The target is the PTS transporter subunit EIIB from Pseudostreptobacillus hongkongensis.

Target sequence: MAMFMSDEARALLIYEGIGKKENVDSLENCSTRIRVGVNNLDIINRNLLLEAGAKDIVIVGEDGVQIVMGNKTVPVMEELKKIMK

Starting binder sequence: DFYEEVYRIFREEFGPDFANLPQRAADIVQRNPDRDLEEVLQQVRQLVREYFEKNPGFTQEQEQRAYEILKVFVVELRLEQLRRRQAA

All structures here are computed, so every effect on binding is a prediction rather than a measurement.

## Mutant 1

Q: The binder's Leu37 rests against target Leu12 and Glu16, its Glu38 hydrogen-bonds to Asn45 and touches Leu48, and its Glu76 hydrogen-bonds to Ser6. What does L37H+E38W+E76M do?

A: Predicted binding is greatly reduced. His37 keeps a backbone hydrogen bond to Glu16 but loses the packing, and Met76 only grazes the target. Trp38 spreads over target Asn47, Leu48 and Glu51, while binder Arg45, Tyr67 and Lys71 lose polar contacts with Glu51. The bulky ring may crowd that patch.

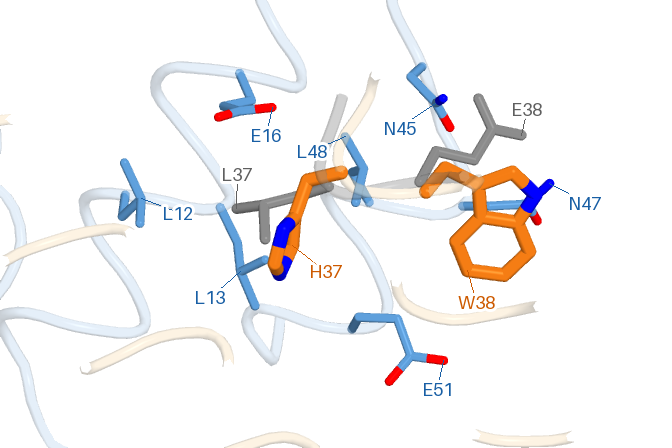
E38W and L37H near target Leu12, Glu16, Asn45, Leu48 and Glu51, with old side chains gray, new ones orange and target residues blue. Only one of the repeated predictions is pictured each time, with dashes for its possible hydrogen bonds; the text counts only contacts that most of the models share.

## Mutant 2

Q: Binder Glu38 meets target Asn45 and Leu48, Glu53 has no lasting contact, and Leu82 on helix 4 touches target Leu12. How does E38A+E53R+L82F compare with the start?

A: Predicted binding is improved, and this becomes the running best. Ala38 gives up the hydrogen bond but still touches Leu48, and Arg53 stays off the target. Phe82 reaches target Ile83 as well as Leu12. Wider hydrophobic coverage is a plausible reason, though no substitution is tested alone.

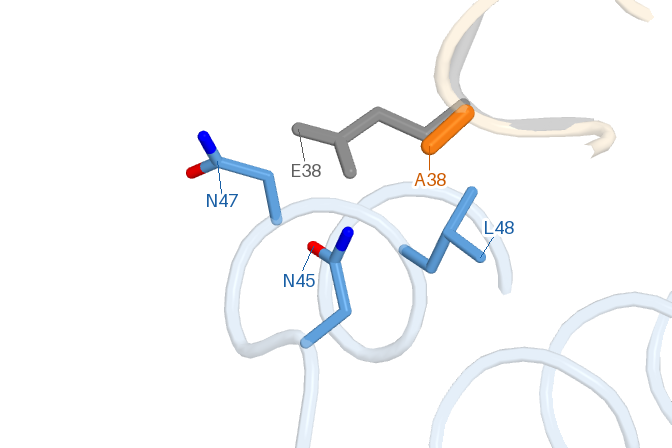
E38A beside target Asn45, Asn47 and Leu48.

## Mutant 3

Q: Binder Arg45 and Arg83 form salt bridges with target Glu51 and Glu8, respectively. What follows from R45H+R83K?

A: Predicted binding is essentially unchanged, so the running best stays. Lys83 preserves the bridge to Glu8, while His45 makes no stable contact. The Arg45 bridge appears dispensable here, perhaps because binder Lys71 also pairs with Glu51.

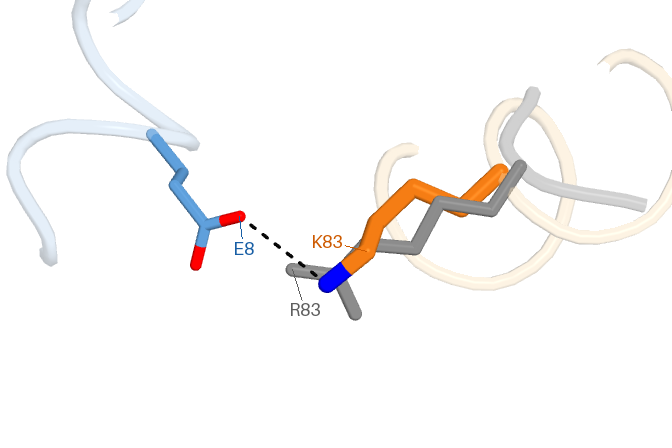
R83K with target Glu8.

## Mutant 4

Q: Binder Lys71 lies against target Met5 and holds Glu51 by a salt bridge and a hydrogen bond to its backbone. Binder Arg78 touches Leu12 and pairs with Glu16. What about K71R+R78E?

A: The pair sharply reduces predicted binding and is dropped. Arg71 keeps the salt bridge but loses Met5 and the backbone bond, so equal charge does not mean equal fit. Glu78 scarcely reaches Leu12 and replaces Glu16's positive partner with an acid, which probably adds to the cost.

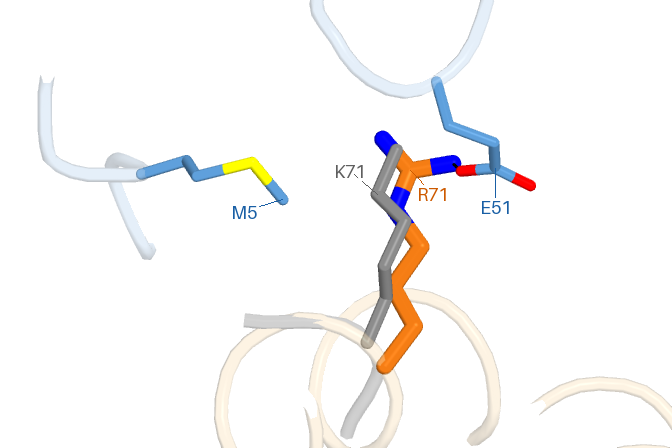
K71R with target Met5 and Glu51.

## Mutant 5

Q: Binder Ala38 touches target Leu48, and Glu76 hydrogen-bonds to target Ser6. How does A38K+E76R fare?

A: Predicted binding is much reduced. Lys38 still touches Leu48, but Arg76 finds no partner. The binder's Leu37 also leaves Leu12, and its Arg45 loses Glu51. Both lie on helix 3, suggesting that the long lysine may disturb how that helix sits.

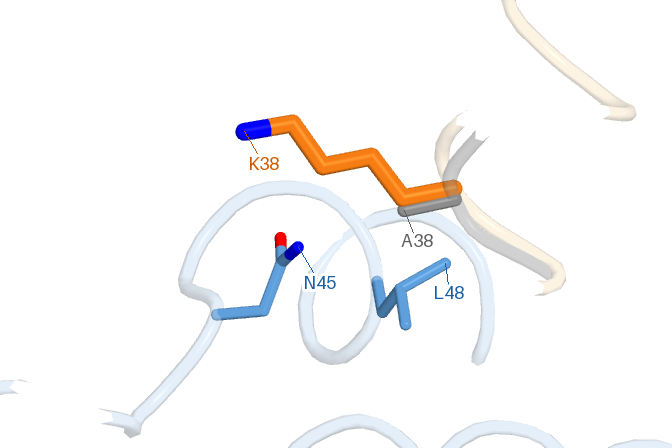
A38K near target Asn45 and Leu48.

## Mutant 6

Q: Asp36, in a binder loop, sits near the like-charged target Glu16, and Ile69 on helix 4 only brushes target Met3. What is the effect of D36E+I69T?

A: This mutant improves predicted binding and takes over as the running best. Glu36 barely meets Glu16, while Thr69 and the binder's Val72 now rest against Met3. A closer fit around Met3 or eased repulsion could contribute, and the two cannot be separated.

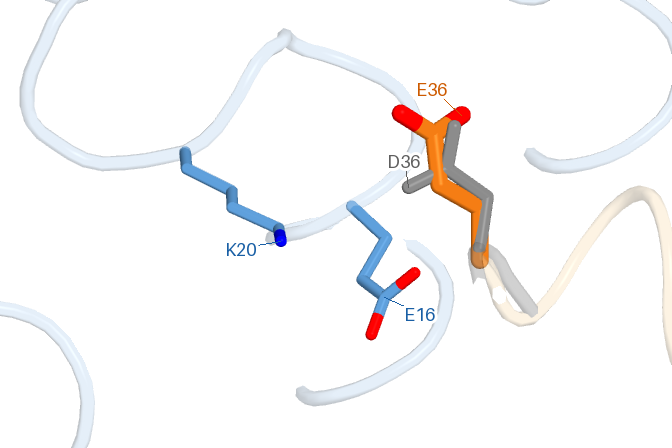
D36E near target Glu16 and Lys20.

## Mutant 7

Q: Binder Val72 nestles against target Met3, Phe4 and Met5. Does V72T matter?

A: It leaves predicted binding about unchanged and is not kept. Thr72 loses Phe4 but retains both methionines. Threonine is branched like valine, so shape may count for more here than a fully nonpolar surface.

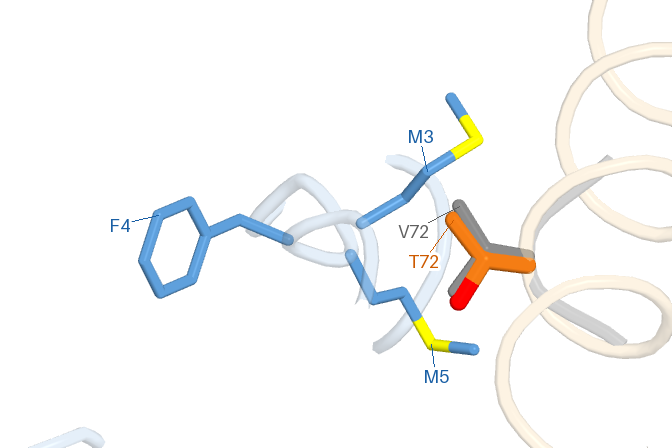
V72T against target Met3, Phe4 and Met5.

## Mutant 8

Q: Binder Leu37 touches target Leu12, Leu13 and Glu16, with a backbone hydrogen bond to Glu16. Lys71 engages Met5 and Glu51. What happens with L37M+K71Y?

A: Predicted binding is strongly reduced. Met37 extends to Leu48 but loses the backbone bond. Tyr71 lies against Leu13 and Glu51, with neither the salt bridge nor the hydrogen bond. The new nonpolar contacts apparently cannot replace these polar ones.

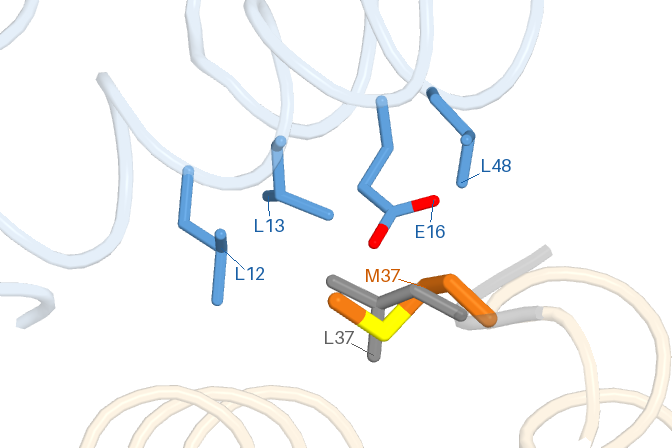
L37M among target Leu12, Leu13, Glu16 and Leu48.

## Mutant 9

Q: Ile9, on binder helix 1, touches target Met1 and Met3. What does I9H change?

A: Predicted binding is more or less unchanged, and the running best stands. His9 keeps only Met1, which suggests that this position's contact with Met3 contributes little.

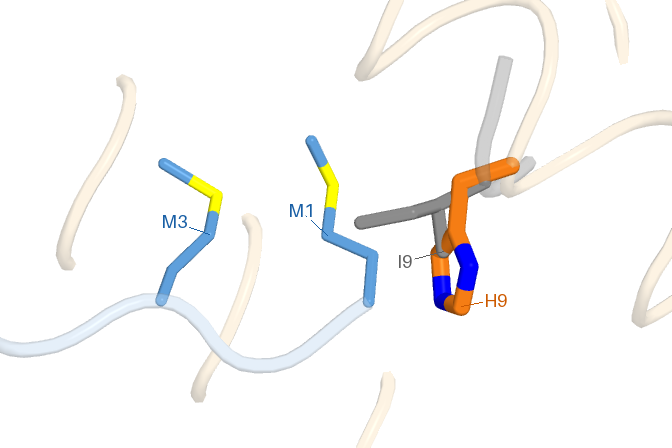
I9H beside target Met1 and Met3.

## Mutant 10

Q: Binder Ala38 touches target Leu48, Arg45 pairs with Glu51, and Leu79 lies against Glu8 and Leu12. Where does A38V+R45N+L79A lead?

A: It leads to greatly reduced predicted binding. Val38 keeps Leu48, Asn45 of the binder has no steady partner, and both Ala79 and binder Leu37 lose target Leu12. Since mutant 3 tolerates losing the Arg45 bridge, uncovering Leu12 or enlarging position 38 is the likelier cause.

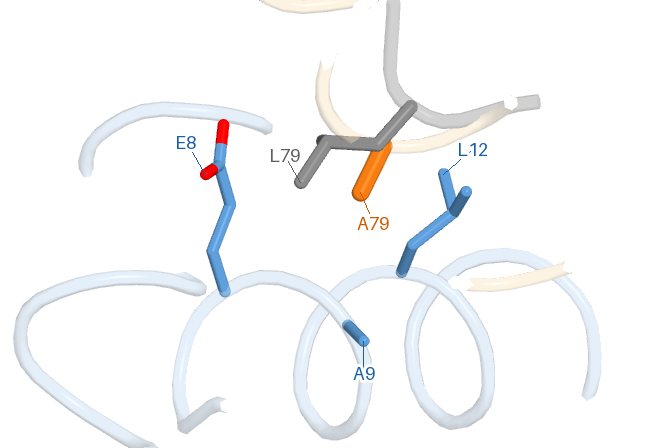
L79A near target Glu8, Ala9 and Leu12.

## Mutant 11

Q: On binder helix 3, Leu41 leans on target Glu51 and Arg45 forms a salt bridge with it. What comes of L41S+R45I?

A: Predicted binding is reduced by a wide margin. Neither new residue holds the target, and binder Leu37 loses Leu12 and its backbone bond to Glu16. The small, polar Ser41 may leave a gap that unsettles the helix, though Ile45 could share the blame.

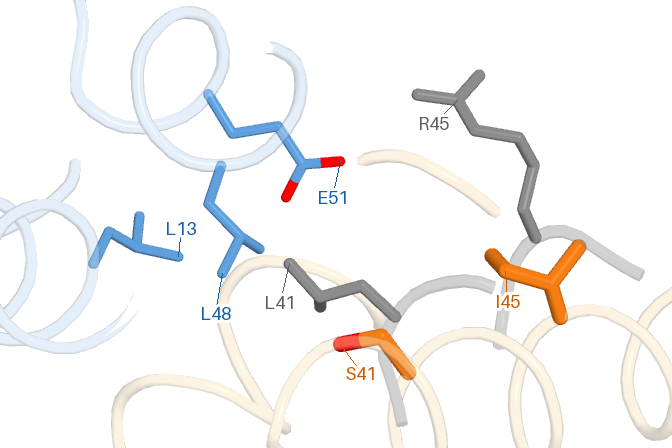
L41S and R45I near target Leu13, Leu48 and Glu51.

## Mutant 12

Q: Binder Glu76 hydrogen-bonds to target Ser6. What does E76T do by itself?

A: Predicted binding is effectively unchanged, and Glu76 stays. Thr76 makes no lasting contact, so the bond seems to be worth little. Its loss alone is therefore unlikely to explain mutants 1 and 5.

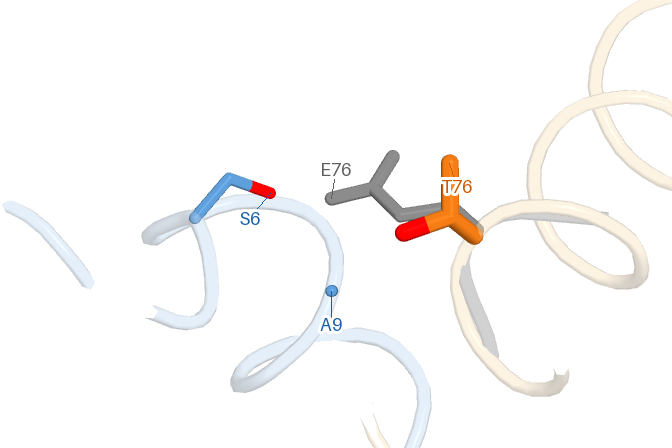
E76T near target Ser6 and Ala9.

## Mutant 13

Q: Glu61 on binder helix 4 has no persistent contact with the target. How does E61A turn out?

A: With predicted binding about unchanged, the substitution is set aside. Ala61 is also clear of the target, and alanine generally suits a helix.

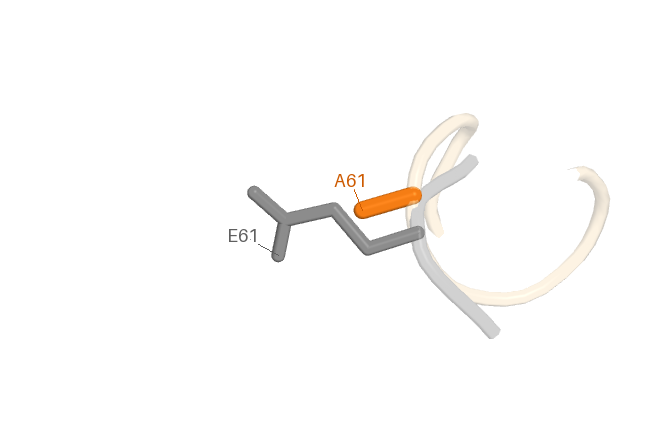
E61A, with no target residue close enough to be drawn.

## Mutant 14

Q: Binder Ile9 touches target Met1 and Met3, Ala38 touches Leu48, and Leu79 touches Glu8 and Leu12. What about I9V+A38L+L79I?

A: Predicted binding is heavily reduced. Val9 loses both methionines, yet Leu38 keeps Leu48 and Ile79 even adds target Ala9. The contacts do not readily explain so large a drop. Still, every mutant that enlarges Ala38 fares badly, hinting at limited room there.

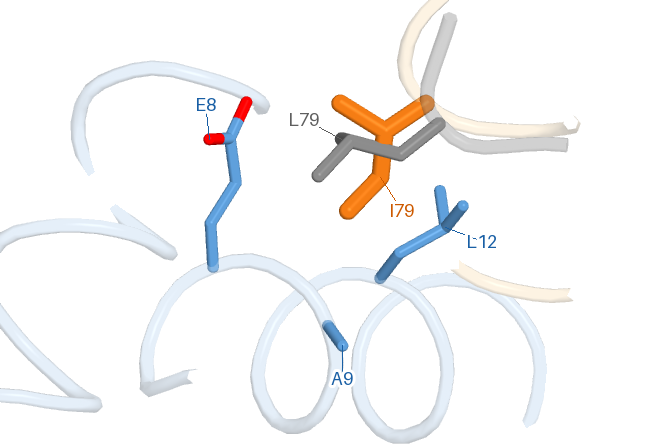
L79I against target Glu8, Ala9 and Leu12.

## Mutant 15

Q: Binder Glu13 grazes target Met1, Lys71 engages Met5 and Glu51, and Arg83 pairs with Glu8. What is the result of E13W+K71Q+R83L?

A: The result is a large reduction in predicted binding. Trp13 settles against Met1, but Leu83 loses Glu8, and Gln71 hydrogen-bonds to Glu51 without the salt bridge or the Met5 contact. Removing positive partners from both target glutamates probably outweighs the added packing.

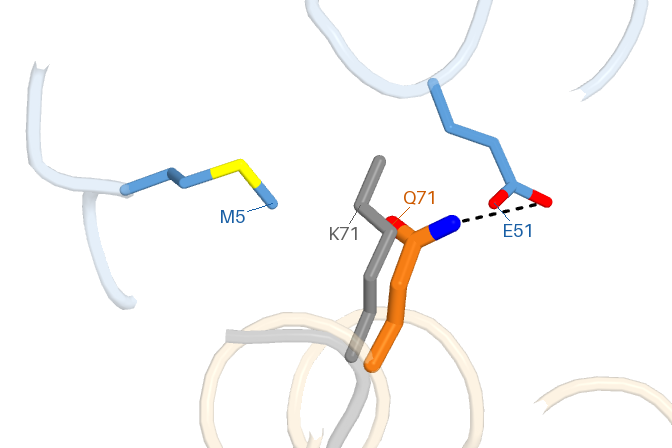
K71Q with target Met5 and Glu51.

## Mutant 16

Q: Binder Leu37 touches target Leu12, Leu13 and Glu16, and its backbone hydrogen-bonds to Glu16. How does L37N compare?

A: Predicted binding is improved, making this the running best. Asn37 gives up Leu12 but keeps Leu13 and the backbone bond, and adds a side-chain hydrogen bond to Glu16. The backbone of binder Ala38 now bonds to Glu16 too. This cluster of donors around the carboxylate likely explains the gain, and neither His37 nor Met37 forms it.

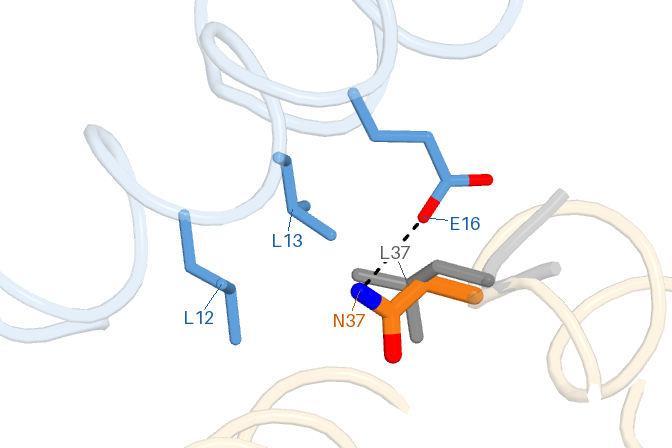
L37N with target Leu12, Leu13 and Glu16.

## Mutant 17

Q: Binder Ile9 now touches target Met3, Glu36 lies against Glu16 and pairs with Lys20, and Lys71 holds Met5 and Glu51. What does I9M+E36D+K71E do?

A: It reduces predicted binding, so the running best stays. Met9 adds Met1, and Asp36 makes the same contacts as Glu36. Glu71 retains its packing but puts a negative charge beside Glu51, and that switch from attraction to repulsion is the likeliest cause.

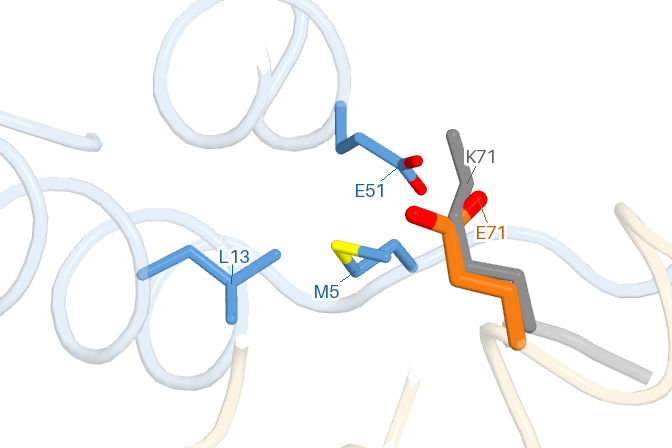
K71E near target Met5, Leu13 and Glu51.

## The overall best

Mutant 16 is the overall best. It carries D36E+L37N+E38A+E53R+I69T+L82F, and its predicted binding is greatly improved over the start, with a confidently modelled interface.

Final binder sequence: DFYEEVYRIFREEFGPDFANLPQRAADIVQRNPDRENAEVLQQVRQLVREYFRKNPGFTQEQEQRAYETLKVFVVELRLEQFRRRQAA

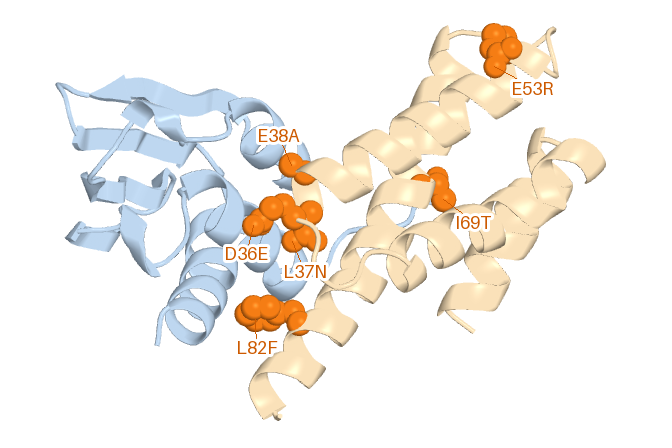
The final complex, with the target pale blue, the binder pale orange and the side chains that differ from the start as orange spheres.

## What the target wants

The predictions favor a binder that gives the target's glutamates well-placed partners. Target Glu16 suits the hydrogen-bond donors of binder Asn37 and the Ala38 backbone, with Arg78 nearby. Target Glu51 suits Lys71, supported by Leu41 and Tyr67, and target Glu8 pairs with either arginine or lysine at binder position 83.

The modelled interface also relies on nonpolar cover. Binder Val75, Leu79 and Phe82 lie over target Ala9, Leu12, Leu13 and Ile83, while Thr69 and a branched residue at 72 meet the Met3 region. Binder positions 9, 45, 61 and 76 each tolerate at least one replacement.

The predictions argue against replacing binder Lys71, enlarging Ala38, shrinking Leu41 or Leu79, and putting an acid at 78. These warnings all come from combined substitutions, so they are less certain than the preference for Asn37, which is tested alone.